# Side-chain replacements in a nanobody against a bacterial copper-binding protein

The target was a bacterial four-helix bundle copper-binding protein.

Target sequence: MTLHVTSMLDTHPKGLGGLDRDRLAACIAACLECAATCTACADSCLGEDMVADMVRCIRLNADCADVCAATGAVLSRQTERDPALTRALLEACRTACKACGDECAMHGGMHEHCRVCAESCRRCEQACAELLASLG

Starting nanobody sequence: QVQLQESGGGLVQAGGSLRLSCAASGSSSEFYIMGWYRQAPGKEREFVAAIDYLLNPNYADSVKGRFTISRDNAKNTVYLQMNSLKPEDTAVYYCAVKLRGSIEGPYWGQGTQVTVSS

Predicted starting complex, target first:
Amino acid sequence: MTLHVTSMLDTHPKGLGGLDRDRLAACIAACLECAATCTACADSCLGEDMVADMVRCIRLNADCADVCAATGAVLSRQTERDPALTRALLEACRTACKACGDECAMHGGMHEHCRVCAESCRRCEQACAELLASLG
Amino acid sequence: QVQLQESGGGLVQAGGSLRLSCAASGSSSEFYIMGWYRQAPGKEREFVAAIDYLLNPNYADSVKGRFTISRDNAKNTVYLQMNSLKPEDTAVYYCAVKLRGSIEGPYWGQGTQVTVSS
């Protein structure tokens, strides 16, 4: 599946306000993917016979999905961007993705959906960190 | 009250091998997942490998093919065989354990230093 993130950034009438275009595009895409993947993983965990062992994993997936969805949506908007809000969301998203990725990785041997989700969380964590590092 | 005792760290030349051990005790519950994380100076702790009580492993991409995780369920001990070590593997390695039915994060060991010299 291909998202039109780059095309929407390239056609924005106000431009990007000095943000690194490639890092911004990568971060938006990673956030949207992670939101979907964490949503699905939380539900997959609920379907396991060992669900009682997965309570923290379910909770972190739910939190990460919500934070990533919000971050991806806000990063997709360029008009009148608030730099303080952008930084705050990227920090929150990076934190959520690290916590969820770490938890999912522990379960990844037994539950492949957790291994897949951990990969998405790592990609999103890195994308948030790289965009944060590019901010002046 | 879970207690983790790590051993096996040390100094080794690049290309060498080390074997880490972590013995877990202090709980009547089963040790569901046992694993290893590491933290290099100035970096955040990162996942290395984990293995569940049915012996299904999971590895970070950076260590696949070089590291092997195993466990002895009778001794509640997890091992990390580290081969083809590189300077970038230098870190404090932490044992991590999750109990069956636990809703909290893992229990952590104190860490053991691994230093890989060129």

All structures and outcomes below were predicted computationally, not measured, and real binding may differ.

## Design 1

With Asn56→Asp in CDR2 and Gly101→Val and Pro106→Ile in CDR3, the nanobody was predicted to bind far more weakly. Originally, Asn56 lay against target Gly109, Pro106 against target Met106, and the Gly101 backbone hydrogen-bonded to target Asp53. Branched side chains may have distorted CDR3, but no reliable pose emerged to show this. The starting nanobody remained the parent sequence.

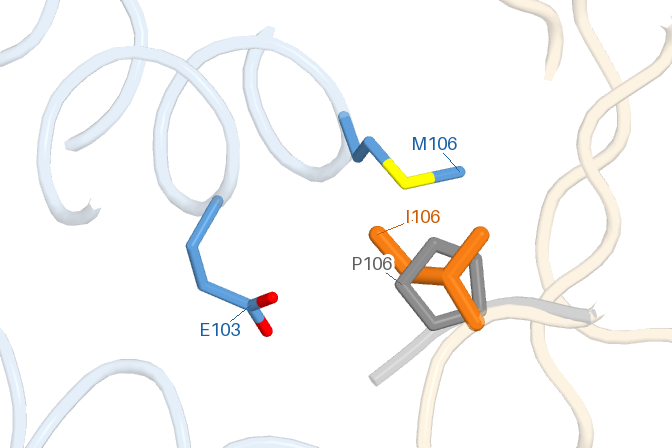
Pro106→Ile overlaid on the parent pose near target Glu103 and Met106, with the old side chain gray, the new one orange and target residues blue. These views use one predicted model apiece and draw its polar contacts as dashes; the text counts only contacts that most of the models share.

## Design 2

The modelled interface deteriorated sharply with Ile33→Tyr, Leu54→Phe and Gly105→Leu, one in each CDR. Ile33 had rested on target Met106 and His107, and Leu54 on target Met110, while Gly105 grazed target Arg56. Every replacement added bulk, suggesting crowding, although the variant could not be placed with confidence.

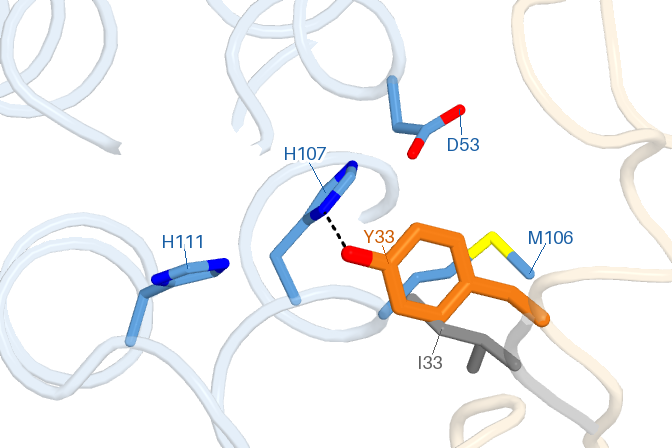
Ile33→Tyr beside target Asp53, Met106, His107 and His111.

## Design 3

Pro57→Gln and Asn58→Thr in CDR2, with Arg100→Tyr in CDR3, gave much weaker predicted binding. Pro57 had been peripheral, but Asn58 had hydrogen-bonded to the backbone of target Ala105, and Arg100 had formed a salt bridge with target Asp53. Threonine has less reach and tyrosine no positive charge, so both links may have failed; the new pose was uncertain.

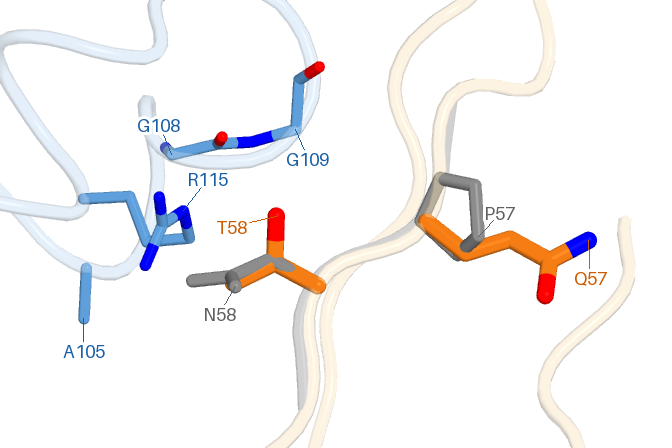
Asn58→Thr and Pro57→Gln overlaid on the parent pose near target Ala105, Gly108, Gly109 and Arg115.

## Design 4

Carrying Tyr32→Leu in CDR1 and Asn56→Gly and Pro57→Thr in CDR2, this design was predicted to bind more tightly. Leu32 kept contact with target Asp53 and Met110 but gave up tyrosine's packing against target Met50 and hydrogen bonds to target His107 and His111. Gly56 and Thr57 only brushed target Gly109. Elsewhere, binder Ala50 gained contact with target Met106, while binder Leu54 left target Met110.

Smaller side chains may have let the nanobody settle around target Met106, though no replacement was tested alone. This design became the parent sequence.

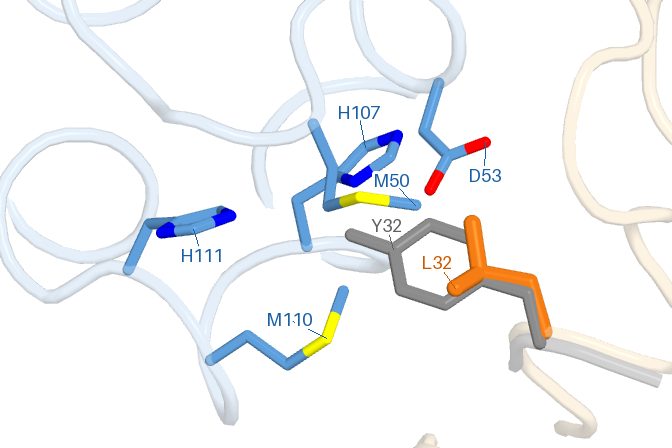
Tyr32→Leu among target Met50, Asp53, His107, Met110 and His111.

## Design 5

After Thr57→Ser in CDR2 and Lys98→Thr and Gly105→Glu in CDR3, the modelled interface deteriorated greatly. Binder Lys98 had formed a salt bridge with target Glu103 and lain against target Met106; the short, neutral threonine lost the bridge and most of the packing. Binder positions 57 and 105 stayed marginal, making the missing lysine the likeliest cause.

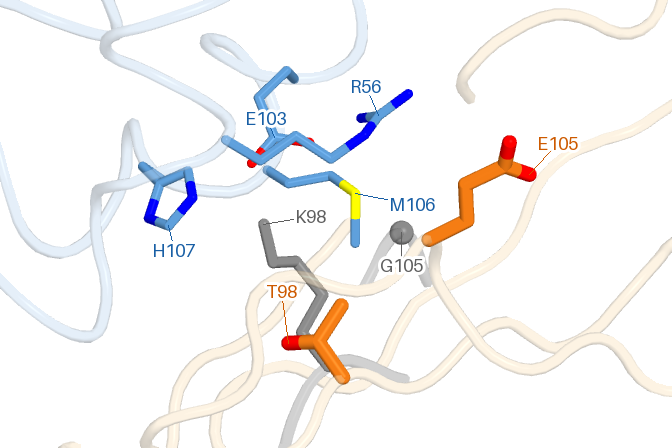
Lys98→Thr and Gly105→Glu with target Arg56, Glu103, Met106 and His107.

## Design 6

Predicted binding was far weaker with Asp52→Trp in CDR2 and Lys98→Tyr and Arg100→Tyr in CDR3. Asp52 had nestled against target Met110 and hydrogen-bonded to its backbone, whereas Arg100 made only slight contact in this parent. No dependable pose was obtained, but tryptophan was plausibly too large, and tyrosine could not reproduce the lysine's salt bridge.

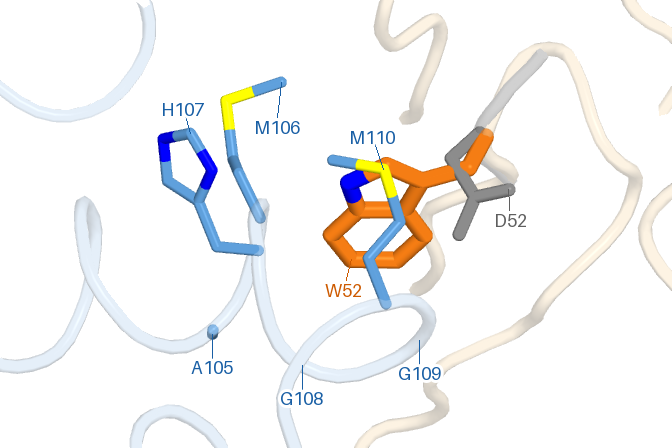
Asp52→Trp overlaid on the parent pose along target Ala105 to Met110.

## Design 7

The CDR2 replacements Asp52→Ser, Gly56→Ser, Thr57→Ser and Asn58→Asp caused a large deterioration in the modelled interface. Ser52 still touched target Met110 and Asp58 met target Arg115, but both positions lost their hydrogen bonds to the target backbone. Binder Ala50 and Tyr53 lost their methionine contacts, and binder Asp61 approached the similarly charged target Glu119. New packing between Ser56 and target Gly109 apparently could not compensate.

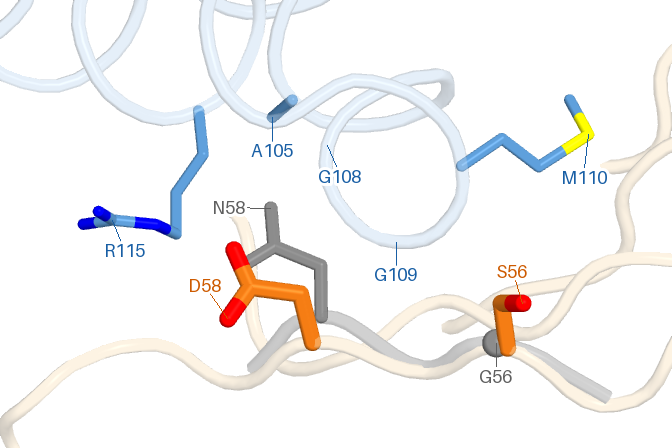
Asn58→Asp and Gly56→Ser near target Ala105, Gly108, Gly109, Met110 and Arg115.

## Design 8

A design combining Asp52→Thr and Gly56→Thr in CDR2 with Gly105→Val in CDR3 was predicted to bind much more weakly. Its placement was unreliable. The hydrogen bond from Asp52 to target Met110 may have been lost, or the two glycines, which scarcely met the target, may have allowed loop shapes that β-branched residues resist.

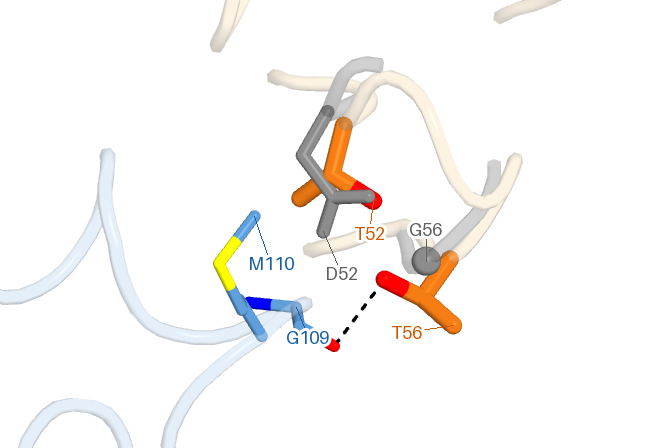
Asp52→Thr and Gly56→Thr beside target Gly109 and Met110.

## Design 9

The modelled interface deteriorated severely with Gly56→Leu in CDR2 and Ala96→Glu and Arg100→Leu in CDR3. All three original residues had made only glancing contacts and the new pose was uncertain, so contacts did not explain the result. One possibility was that Glu96 brought an unfavorable charge near hydrophobic target Met106.

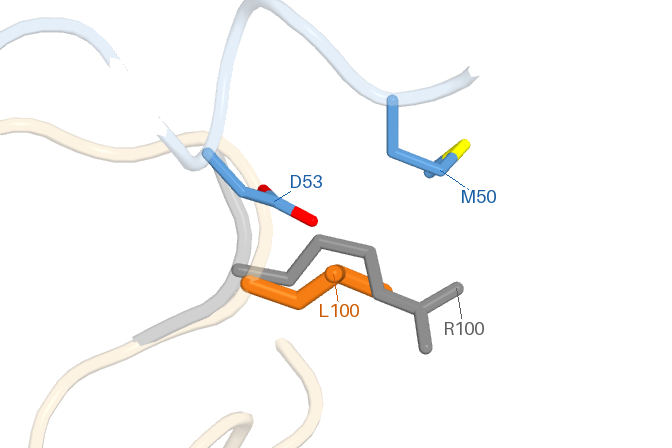
Arg100→Leu overlaid on the parent pose near target Met50 and Asp53.

## Design 10

The CDR1 reversion Leu32→Tyr, together with Lys98→Arg and Pro106→Phe in CDR3, left predicted binding far weaker. Tyr32 regained target Met50, and Phe106 maintained contact with target Met106. Arg98 preserved the salt bridge to target Glu103, but lost lysine's packing on target Met106 and sat near the positive target Arg56. Keeping the charge at binder position 98 may therefore not have been enough.

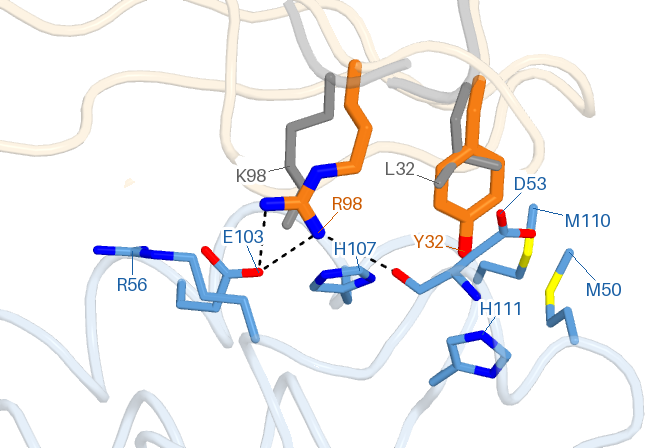
Leu32→Tyr and Lys98→Arg with target residues including Met50, Asp53, Arg56, Glu103 and Met110.

## Design 11

Ile33→Asp, Asp52→Glu and Arg100→Lys, spanning the three CDRs, were predicted to weaken binding greatly. In the parent sequence, Ile33 contacted target Met106, His107 and Met110. A carboxylate would probably suit this largely nonpolar patch poorly, and the longer Glu52 might overshoot aspartate's hydrogen bond, but no trustworthy pose was available to check either idea.

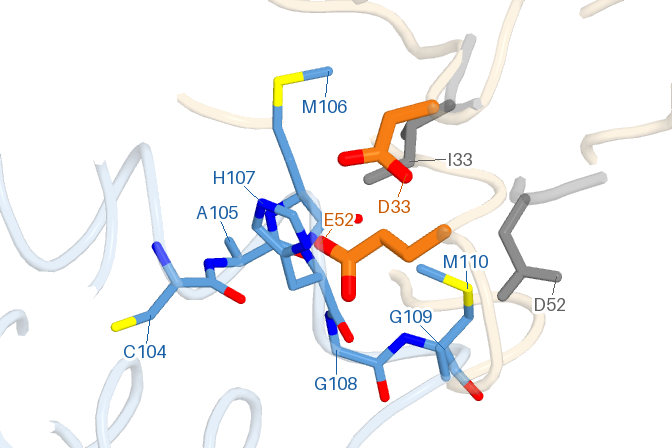
Asp52→Glu and Ile33→Asp overlaid on the parent pose along target Cys104 to Met110.

## Design 12

When CDR3 received Arg100→Lys, Gly101→Val and Pro106→Arg, the modelled interface deteriorated markedly. The binding geometry was unresolved. As in design 1, the replacements removed both the glycine bonded to target Asp53 and the proline beside target Met106, suggesting that the loop's shape depended on at least one of them.

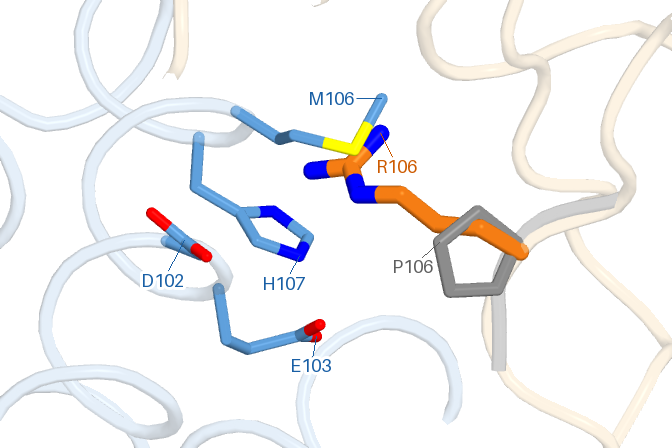
Pro106→Arg overlaid on the parent pose near target Asp102, Glu103, Met106 and His107.

## Design 13

Much weaker binding was predicted for Ile33→Thr in CDR1, Asp52→Tyr in CDR2, and Ile103→Trp and Glu104→Asp in CDR3. Ile103 had leaned on target Val55, while Glu104 only skimmed target Arg56. The variant had no well-defined pose; threonine may have covered the target methionines less well, and either aromatic ring may have been too large.

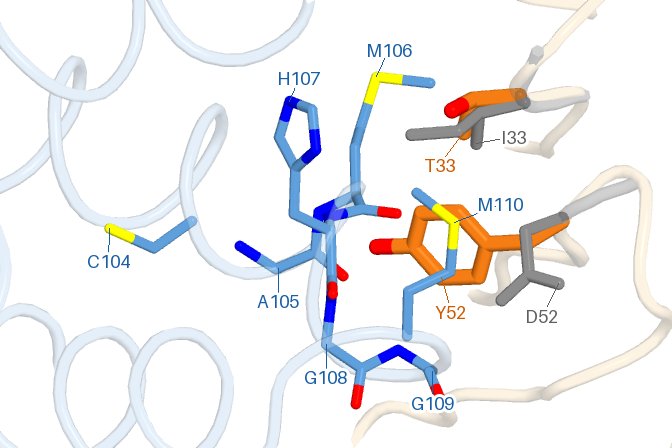
Asp52→Tyr and Ile33→Thr overlaid on the parent pose along target Cys104 to Met110.

## Design 14

With Tyr53→Asp and Leu54→Lys in CDR2 and Leu99→Tyr and Glu104→Tyr in CDR3, the modelled interface improved. Binder position 53 lost its contact with target Met110, Lys54 made no consistent contact, and Tyr99 and Tyr104 merely grazed target Asp53 and Arg56, respectively. These contacts did not explain the gain, which may have been indirect: Leu32 now reached target Met50, and framework Glu44 no longer lay near the negative target Glu125. This design became the parent sequence.

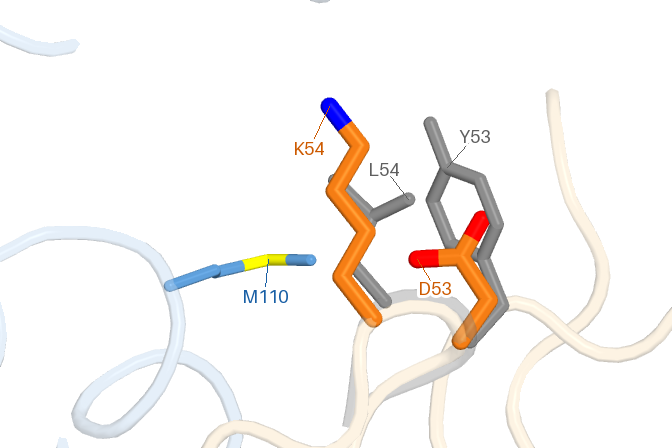
Tyr53→Asp and Leu54→Lys with target Met110.

## Design 15

Ile33→Thr, Asp52→Asn and Gly105→Glu, one per CDR, produced a design predicted to bind far more weakly. Thr33 gained a hydrogen bond to the backbone of target Met106 but lost packing against target His107 and Met110. Asn52 stayed against target Met110 without aspartate's hydrogen bond, and Glu105 remained peripheral. Leu32 also lost target Met50 and Met110, while binder Asp61 approached target Glu119. The new polar bond seemingly could not offset these changes, and the parent sequence was retained.

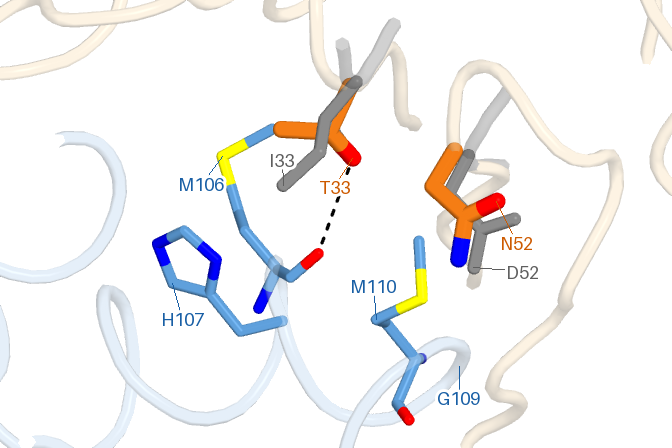
Ile33→Thr and Asp52→Asn near target Met106, His107, Gly109 and Met110.

## What the predictions favored

Design 14 was the best overall and was predicted to bind far more tightly than the starting nanobody. It carried Tyr32→Leu, Tyr53→Asp, Leu54→Lys, Asn56→Gly, Pro57→Thr, Leu99→Tyr and Glu104→Tyr.

Final sequence: QVQLQESGGGLVQAGGSLRLSCAASGSSSEFLIMGWYRQAPGKEREFVAAIDDKLGTNYADSVKGRFTISRDNAKNTVYLQMNSLKPEDTAVYYCAVKYRGSIYGPYWGQGTQVTVSS

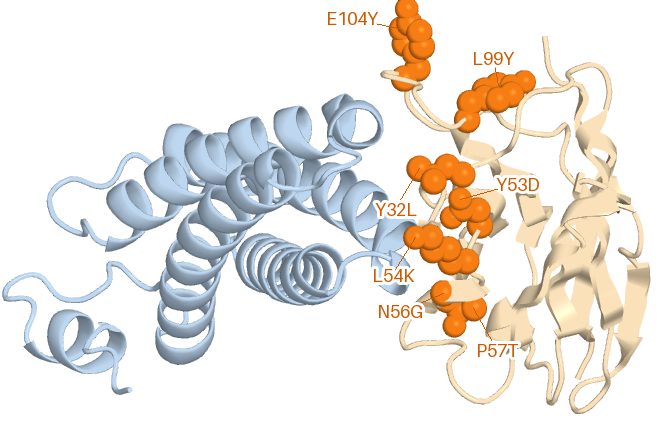
The final complex, with the target pale blue, the binder pale orange and side chains differing from the start as orange spheres.

Because replacements always came in groups, preferences at single positions remained inferences. The predictions favored nonpolar cover for target Met50, Met106 and Met110, supplied by the binder's aliphatic Leu32, Ile33 and Ala50 and its framework aromatics Tyr37 and Phe47. Binder Ile103 similarly covered target Val55.

Around this packing, they favored keeping binder Asp52 and Asn58 for hydrogen bonds to the target backbone, Lys98 for its salt bridge to target Glu103, and Gly101 for its backbone bond to target Asp53. Designs that altered any of these, made binder position 33 polar, enlarged Gly56 or Gly105, or replaced Pro106 were all predicted to bind far more weakly. The favored designs left those residues intact and changed mainly the margins of the interface.